# A nanobody against an ABM domain-containing protein

The surface this nanobody covers is made mostly of strands and loops, rich in proline, glycine and nonpolar side chains. It belongs to an ABM domain-containing protein from the Terrabacteria group.

Target sequence: MATFIGAFPVLPGKEDQARKFAQETMGRSEEFSASQKRGGVTKEEWSLQQSPMGSLVLVHFEAADVERAFATLAQSSEAFDVWFRGRVQEVSGVDLGAEPEGPPPEIILDWRA

Starting nanobody: QVQLQESGGGLVMTGGSLRLSCAVSGRTPGINQPAWFRQAPGKEREFVSGMIVFFGVRYSADSVKDRFTISRDKTKNTVYLQMNSLKPEDTAVYYCAANLFPLGPLSYDPEHFVYWGQGTQVTVSS

All structures and effects on binding here are computational judgments of a predicted interface, not measurements. Residues are numbered sequentially along each chain, not by an antibody scheme. Each round makes its substitutions in the incumbent, the best binder so far.

## The CDR2 patch and the CDR3 rim

Round 1 makes F55W in CDR2, where Phe55 rests on target Phe8, Pro9 and Val94. Scoring the substitution suggests far better binding, and the variant becomes the incumbent. Trp55 keeps target Phe8 and Val94, trades Pro9 for Phe70 and Pro100, and hydrogen-bonds to the backbone of target Ala7. The indole probably gains by pairing a broader face with an NH donor that phenylalanine lacks.

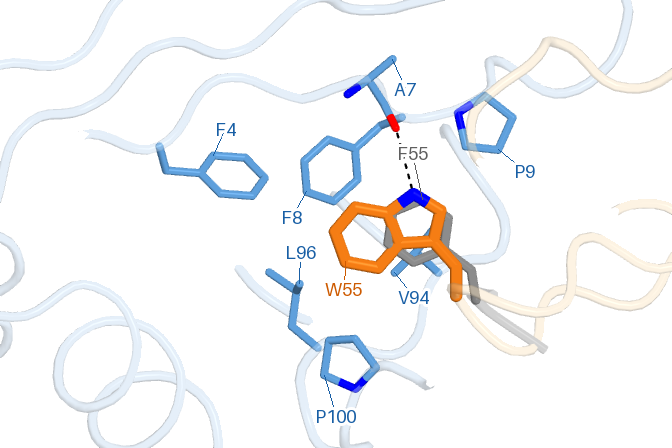
F55W beside target Ala7, Phe8, Pro9, Val94 and Pro100, with the old side chain gray, the new one orange and target residues blue. In every panel, a dashed line is a polar contact in that particular model; the description keeps to bonds found in a majority of the models.

In round 2 the binder is changed by H112F, at a CDR3 histidine lying against target Met53. What follows for predicted binding is no net effect, and the incumbent stays. Phe112 only grazes that methionine, so its nonpolar ring seems to bury little extra surface.

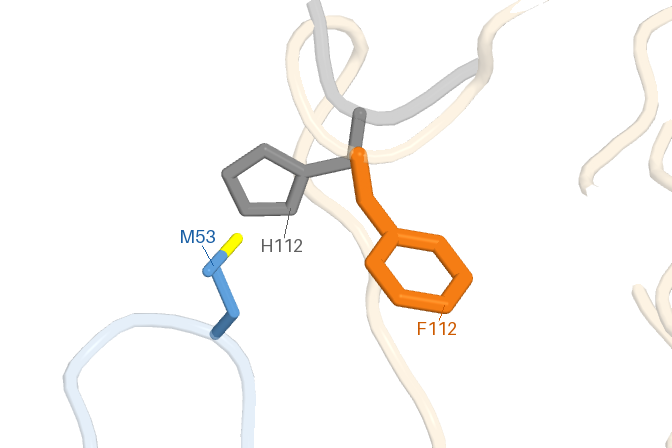
H112F beside target Met53.

## The tips of CDR2 and CDR3

Round 3 combines P29S, F54Y and P105I. Binder Pro29, in CDR1, has no lasting contact. Binder Phe54 covers target Pro100, Gly102 and Pro104 and pairs backbones with Glu101, while binder Pro105 meets target Met53, Gly54 and Leu56. Placed in the incumbent, the set shifts predicted binding unfavorably and is dropped. Ser29 stays uninvolved, Tyr54 adds a hydrogen bond to the backbone of target Pro103, and Ile105 keeps the proline's partners. Elsewhere, Trp55 gains target Pro9 but loses its Ala7 bond, and binder Leu103 leaves target Pro105. These losses may matter, but the round isolates no cause.

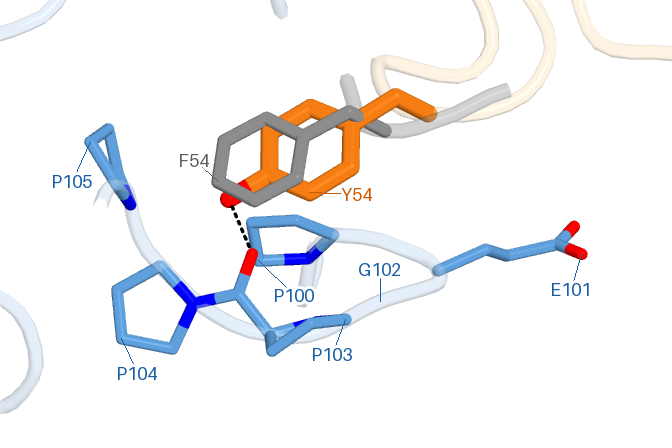
F54Y along target Pro100 through Pro105.

Round 4 pairs L103D and G104S in CDR3. Leu103 leans on target Pro105, and Gly104 brushes target Pro9 and Leu56. Under the pair, computed affinity moves downward, and neither is kept. Asp103 merely skims target Ala7 and Leu56, and Ser104 skims only the latter. Exchanging nonpolar packing for an unpaired charge is a plausible cost, though the serine may also contribute.

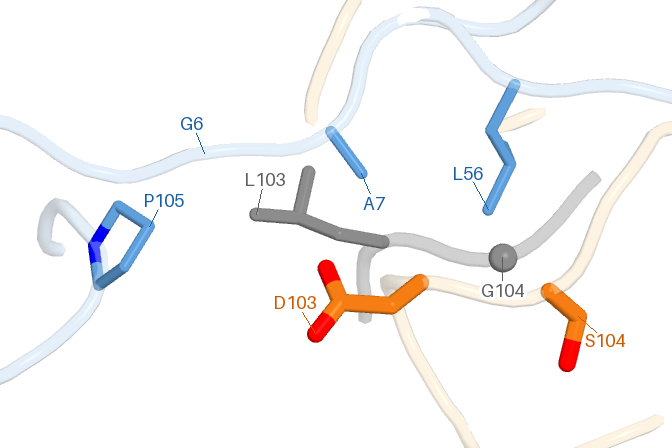
L103D and G104S near target Gly6, Ala7, Leu56 and Pro105.

Round 5 makes F54G, at the ring that lies along target Pro100, Gly102 and Pro104. Introduced into the binder, it gives a predicted affinity that is severely compromised, and it is discarded. The complex can no longer be modelled reliably. Aromatic rings stack well on prolines, and glycine presumably forfeits that packing while loosening CDR2.

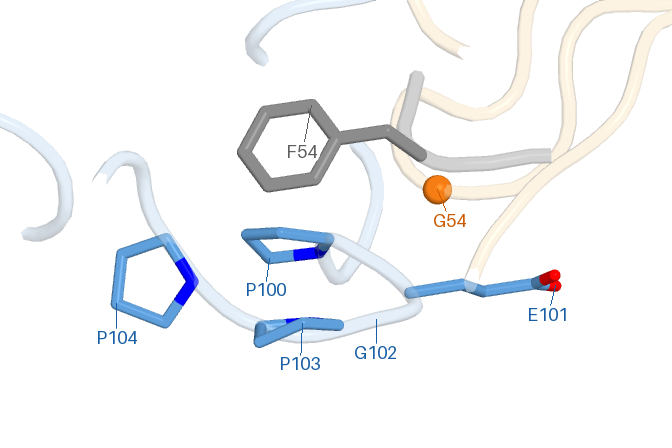
F54G beside target Pro100 through Pro104.

Round 6 makes I52R and V57T in CDR2, where Ile52 contacts target Pro9 and Val57 contacts target Gly93 and Val94. With both in place, modelled binding is far weaker than for the incumbent, which stands. No trustworthy arrangement of the chains emerges. Both substitutions bring polarity to nonpolar contacts, and the long, charged arginine may be especially hard to accommodate.

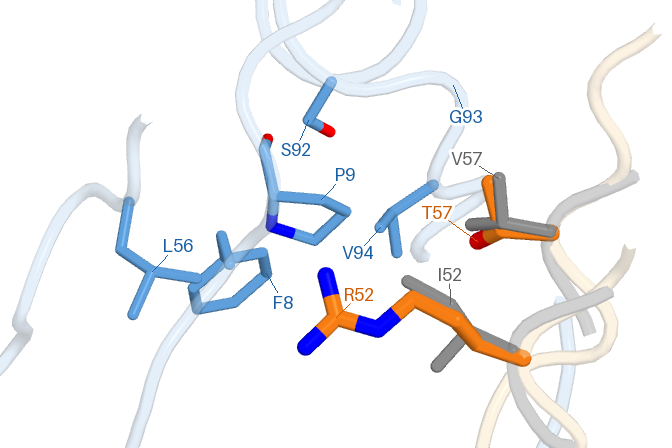
I52R and V57T, overlaid on the earlier design's pose, near target Pro9, Gly93 and Val94.

Round 7 joins the reversion W55F to L103V. Trp55 bonds to target Ala7 amid Phe8, Phe70, Val94 and Pro100, and Leu103 touches target Pro105. Scoring the pair suggests poorer binding, so it is set aside. Phe55 resumes its original contacts without the hydrogen bond, Val103 hardly reaches target Ala7 and Pro9, and binder Phe54 loses target Pro104. Undoing round 1 could explain the decline, leaving the valine's effect uncertain.

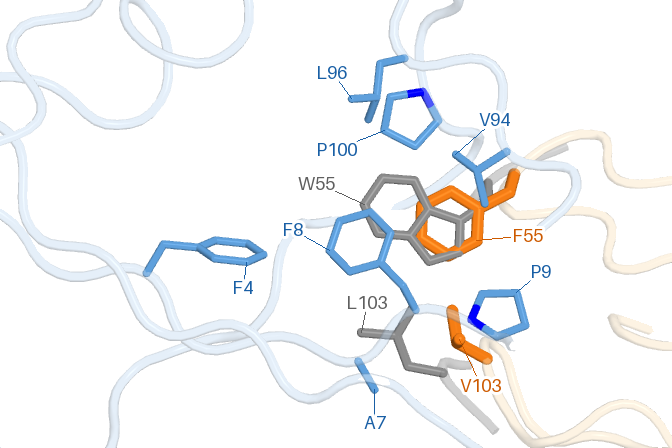
W55F and L103V with target Ala7, Phe8, Pro9, Val94 and Pro100.

In round 8 the binder is changed by F54T, L103W and L106I. Phe54 covers the target's Pro100 loop, Leu103 meets target Pro105, and Leu106 sits on target Pro9 and Leu11. What follows for predicted binding is severe impairment, and all three are dropped. The binder's placement is too uncertain to read contacts. Loss of the ring at position 54 echoes round 5, although either CDR3 change could add to the cost.

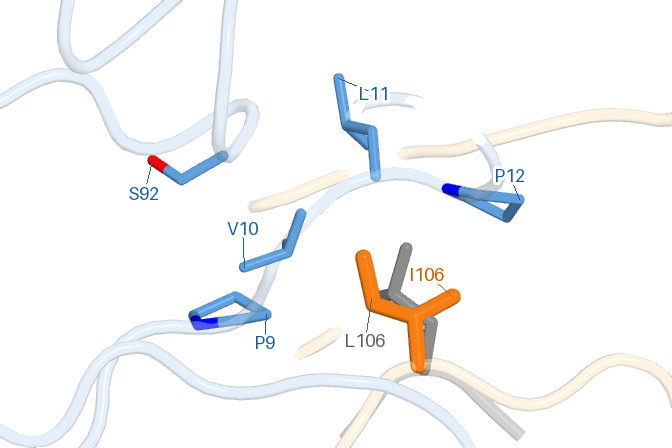
L106I near target Pro9, Leu11 and Pro12.

Round 9 tries F54Y, on that same target loop, with E111D, at a CDR3 glutamate lacking a steady partner. Placed in the incumbent, the pair shifts predicted binding favorably and is carried forward. Tyr54 keeps the backbone pairing with target Glu101 and lies along the whole stretch from Pro100 to Pro103. Asp111 finds no partner, so the tyrosine is the likelier contributor, though it is not tested alone.

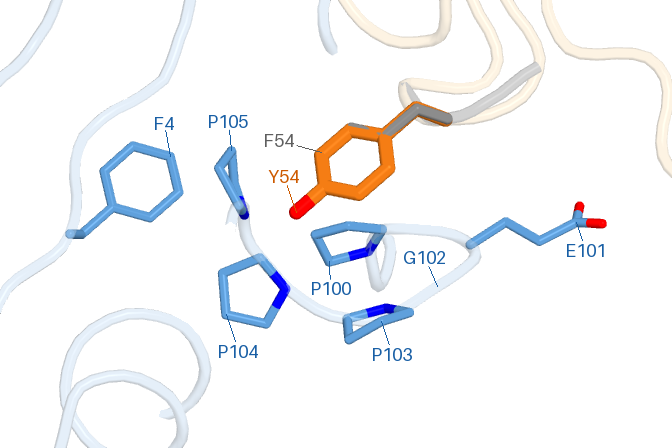
F54Y with target Phe4 and Pro100 through Pro105.

## The CDR3 turn and its neighbors

Round 10 makes P105I alone, where binder Pro105 nestles against target Met53, Gly54 and Leu56. Under it, computed affinity moves sharply downward, and the proline stays. Ile105 touches the same residues, but contacts change elsewhere. Binder Trp55 loses target Phe70 and the Ala7 bond, and binder Val53 leaves target Glu101. New contacts from binder Tyr54, Trp55 and Tyr59 to target Pro103, Pro9 and Pro12, respectively, apparently do not compensate. Proline may hold CDR3 in a shape that also seats CDR2.

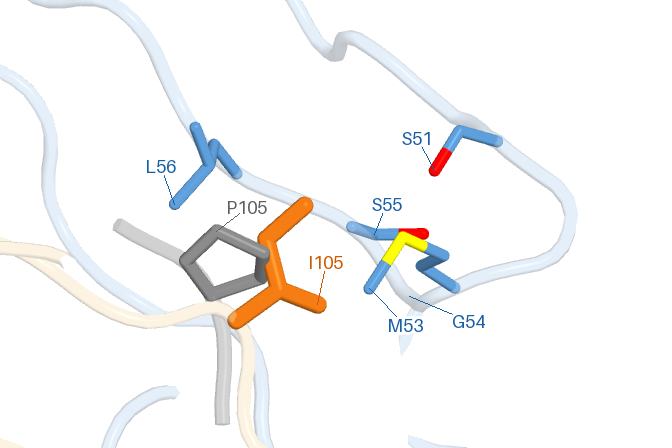
P105I beside target Met53, Gly54 and Leu56.

Round 11 makes G104L, at the glycine that lightly touches target Pro9 and Leu56. Introduced into the binder, it gives an expected affinity that is compromised, and it is not retained. Leu104 still only grazes target Leu56. Binder Leu103 loses target Pro105, Trp55 exchanges target Phe70 for Pro9, and Tyr54 gains a bond to target Pro103. The turn probably needs glycine's small size or backbone freedom.

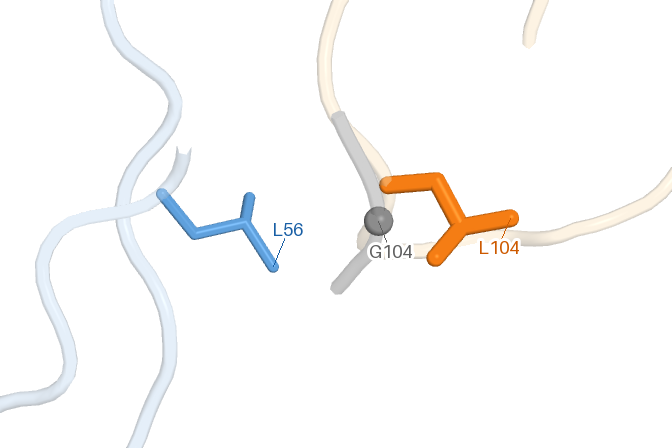
G104L beside target Leu56.

Round 12 combines W55V, at the tryptophan bonded to target Ala7, with H112L, at the histidine on target Met53. With these in place, predicted binding is far weaker than for the incumbent, and both are discarded. No dependable model of the complex results. Valine has neither the reach nor the donor of an indole, a likely explanation, though the leucine's share is unknown.

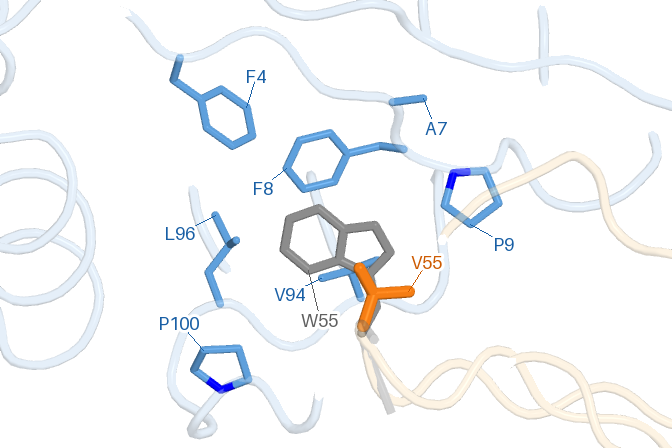
W55V among target Ala7, Phe8, Pro9, Val94 and Pro100.

## The target's Pro12 and Met53 loops

Round 13 makes Y59R, H112F and F113Y. Of the old residues, only His112 has a steady contact, with target Met53. Scoring the trio suggests better binding, and it becomes the incumbent. Arg59 lies against target Leu11, Phe112 settles on target Met53, and Tyr113 has no lasting contact. Binder Tyr54 gains a bond to the backbone of target Pro103, Trp55 trades target Phe70 for Pro9, and Leu106 moves from target Pro9 and Leu11 to Pro12. Since H112F alone is neutral in round 2, the gain may come from its companions or from the combined repacking.

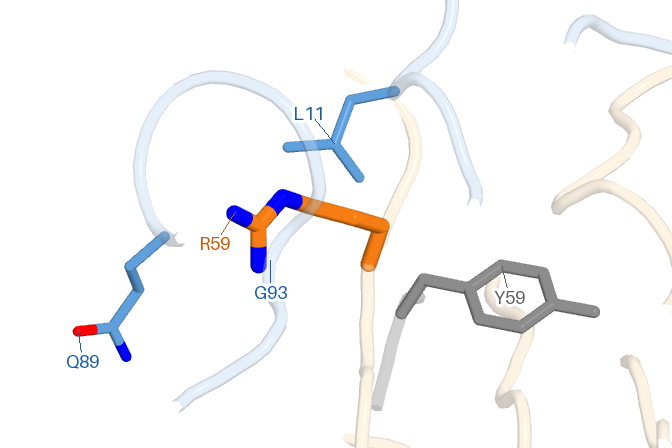
Y59R near target Leu11, Gln89 and Gly93.

In round 14 the binder is changed by R59Y and D109N, at residues touching target Leu11 and Met53, respectively. What follows for modelled binding is no net effect, and the incumbent holds. Tyr59 covers target Leu11 and Pro12, while Asn109 keeps target Met53 and hydrogen-bonds to the backbone of Pro52. Binder Pro105 picks up target Met53, but Leu106 loses target Pro12. Gains and losses may cancel.

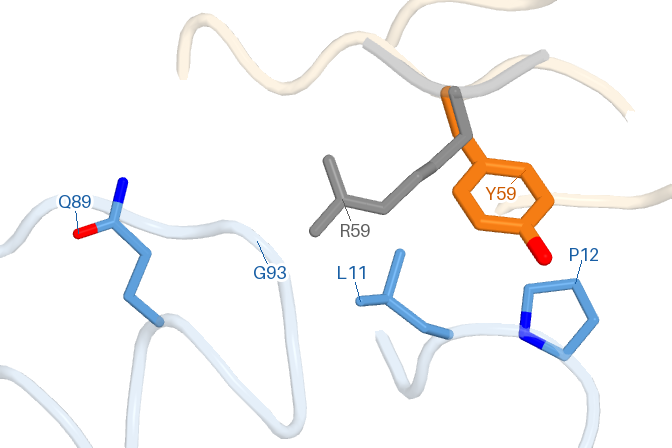
R59Y near target Leu11, Pro12, Gln89 and Gly93.

Round 15 pairs L106F with D109N. Leu106 now rests on target Pro12, and Asp109 on target Met53. Placed in the incumbent, they shift predicted binding favorably, and both are adopted. Phe106 stays on target Pro12, Asn109 again bonds to target Pro52, and binder Pro105 and Asp111 close in on target Met53. An aromatic face suits proline, and an amide can donate to a backbone carbonyl as a carboxylate cannot, so either substitution may help.

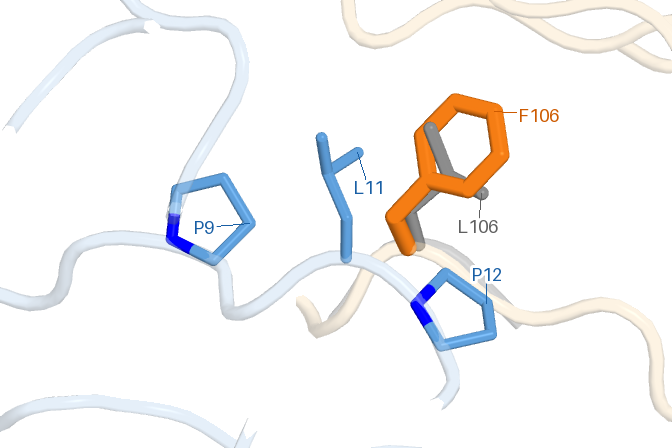
L106F beside target Pro9, Leu11 and Pro12.

Round 16 makes V53I and Y108T, where Val53 touches target Glu101 and Tyr108 touches target Pro12. Under these substitutions, computed affinity does not appreciably move, and the incumbent remains. Each new residue keeps its predecessor's partner, suggesting some latitude in side-chain size at both sites.

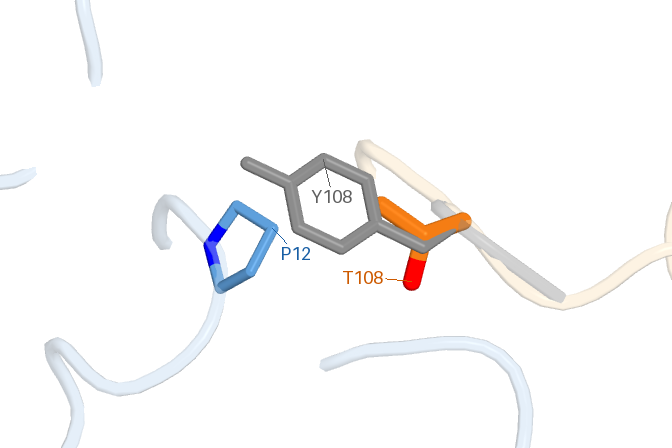
Y108T beside target Pro12.

## Around target Pro9 and Leu56

Round 17 combines I52L, V57S and D111G. Ile52 meets target Pro9, Val57 covers target Gly93 and Val94, and Asp111 touches target Met53. Introduced together, they give a predicted affinity that is badly compromised, and none is kept. Leu52 retains its partner, while Ser57 bonds to the backbone of target Ser92 but gives up Val94. Gly111 scarcely reaches target Met53, and binder Asn109 loses its bond to target Pro52. The new hydrogen bond seemingly cannot repay these scattered losses.

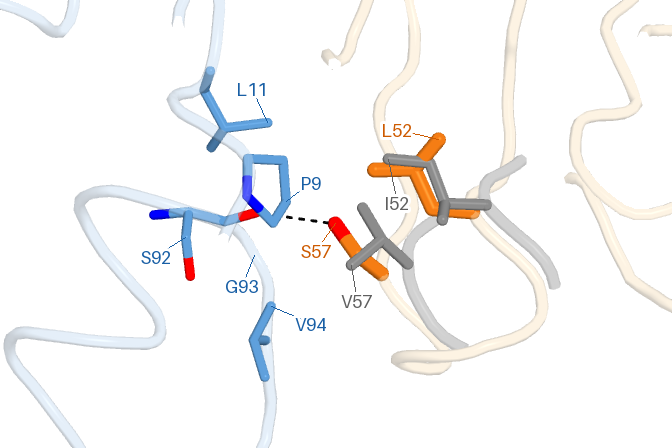
V57S and I52L near target Pro9, Ser92, Gly93 and Val94.

Round 18 applies P105I to the present incumbent, whose proline contacts target Met53, Gly54 and Leu56. With isoleucine in place, binding is predicted to be weaker, and the proline is retained. Ile105 loses target Met53, and binder Trp55 loses its bond to target Ala7. That bond disappears in every variant carrying P105I, which supports a coupling between the two loops.

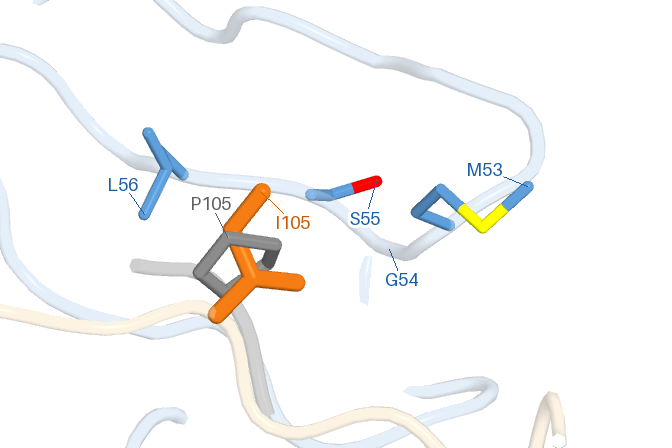
P105I beside target Met53 through Leu56.

Round 19 joins R59Y and G104L. Arg59 by now only brushes target Leu11, as Gly104 does target Pro9 and Leu56. Scoring the pair suggests far poorer binding, and it is dropped. Tyr59 reaches target Pro12, but Leu104 makes only glancing contact with target Leu56. Binder Tyr54 and Leu103 lose their packing on target Pro103 and Pro105, respectively, and Asn109 loses its bond to target Pro52. A distorted CDR3 turn would fit round 11, though the reversion may contribute.

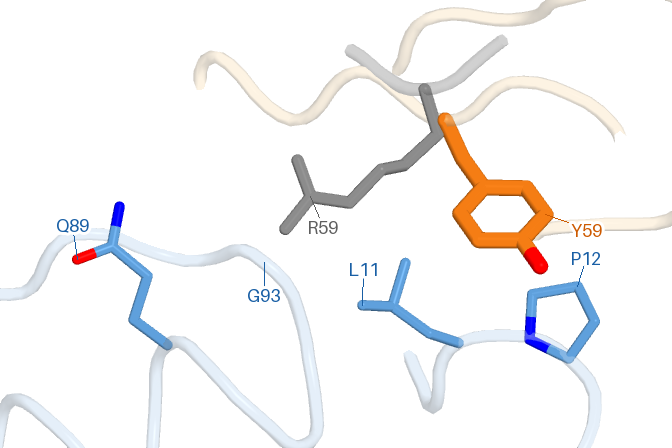
R59Y with target Leu11, Pro12, Gln89 and Gly93.

## The whole interface

The best design is that of round 15, carrying F54Y, F55W, Y59R, L106F, D109N, E111D, H112F and F113Y. Its interface is modelled with confidence, and it is predicted to bind far better than the starting nanobody.

Final nanobody: QVQLQESGGGLVMTGGSLRLSCAVSGRTPGINQPAWFRQAPGKEREFVSGMIVYWGVRRSADSVKDRFTISRDKTKNTVYLQMNSLKPEDTAVYYCAANLFPLGPFSYNPDFYVYWGQGTQVTVSS

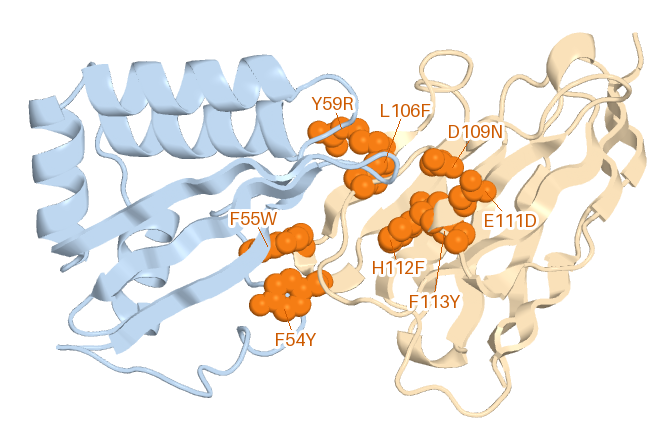
The final complex, with the target pale blue, the binder pale orange and side chains that differ from the start as orange spheres.

The predictions favor a binder that lays rings on this target's prolines and offers hydrogen bonds to its exposed backbone. The clearest preference is tryptophan at binder position 55, bonded to target Ala7 and packed among Phe8, Pro9, Val94 and Pro100. Position 54 calls for an aromatic ring, probably best as tyrosine, along target Pro100 to Pro103. Nearby, the best design retains nonpolar Ile52 and Val57, and an untested salt bridge from framework Arg72 to target Glu101.

In CDR3, the predictions favor keeping Gly104 and Pro105, and no variant that replaces Leu103 improves on its incumbent. Binder Phe106 on target Pro12, Asn109 bonded to target Pro52, and Arg59 in CDR2 are supported only as parts of combinations. Positions 53, 108 and 112 appear more tolerant.

The predictions disfavor small side chains at 54 or 55, leucine at 104 and isoleucine at 105, and, less certainly, charged or polar residues at 52, 57 and 103. A substitution that preserves its own contacts can still weaken predicted binding when contacts on the neighboring loop are lost.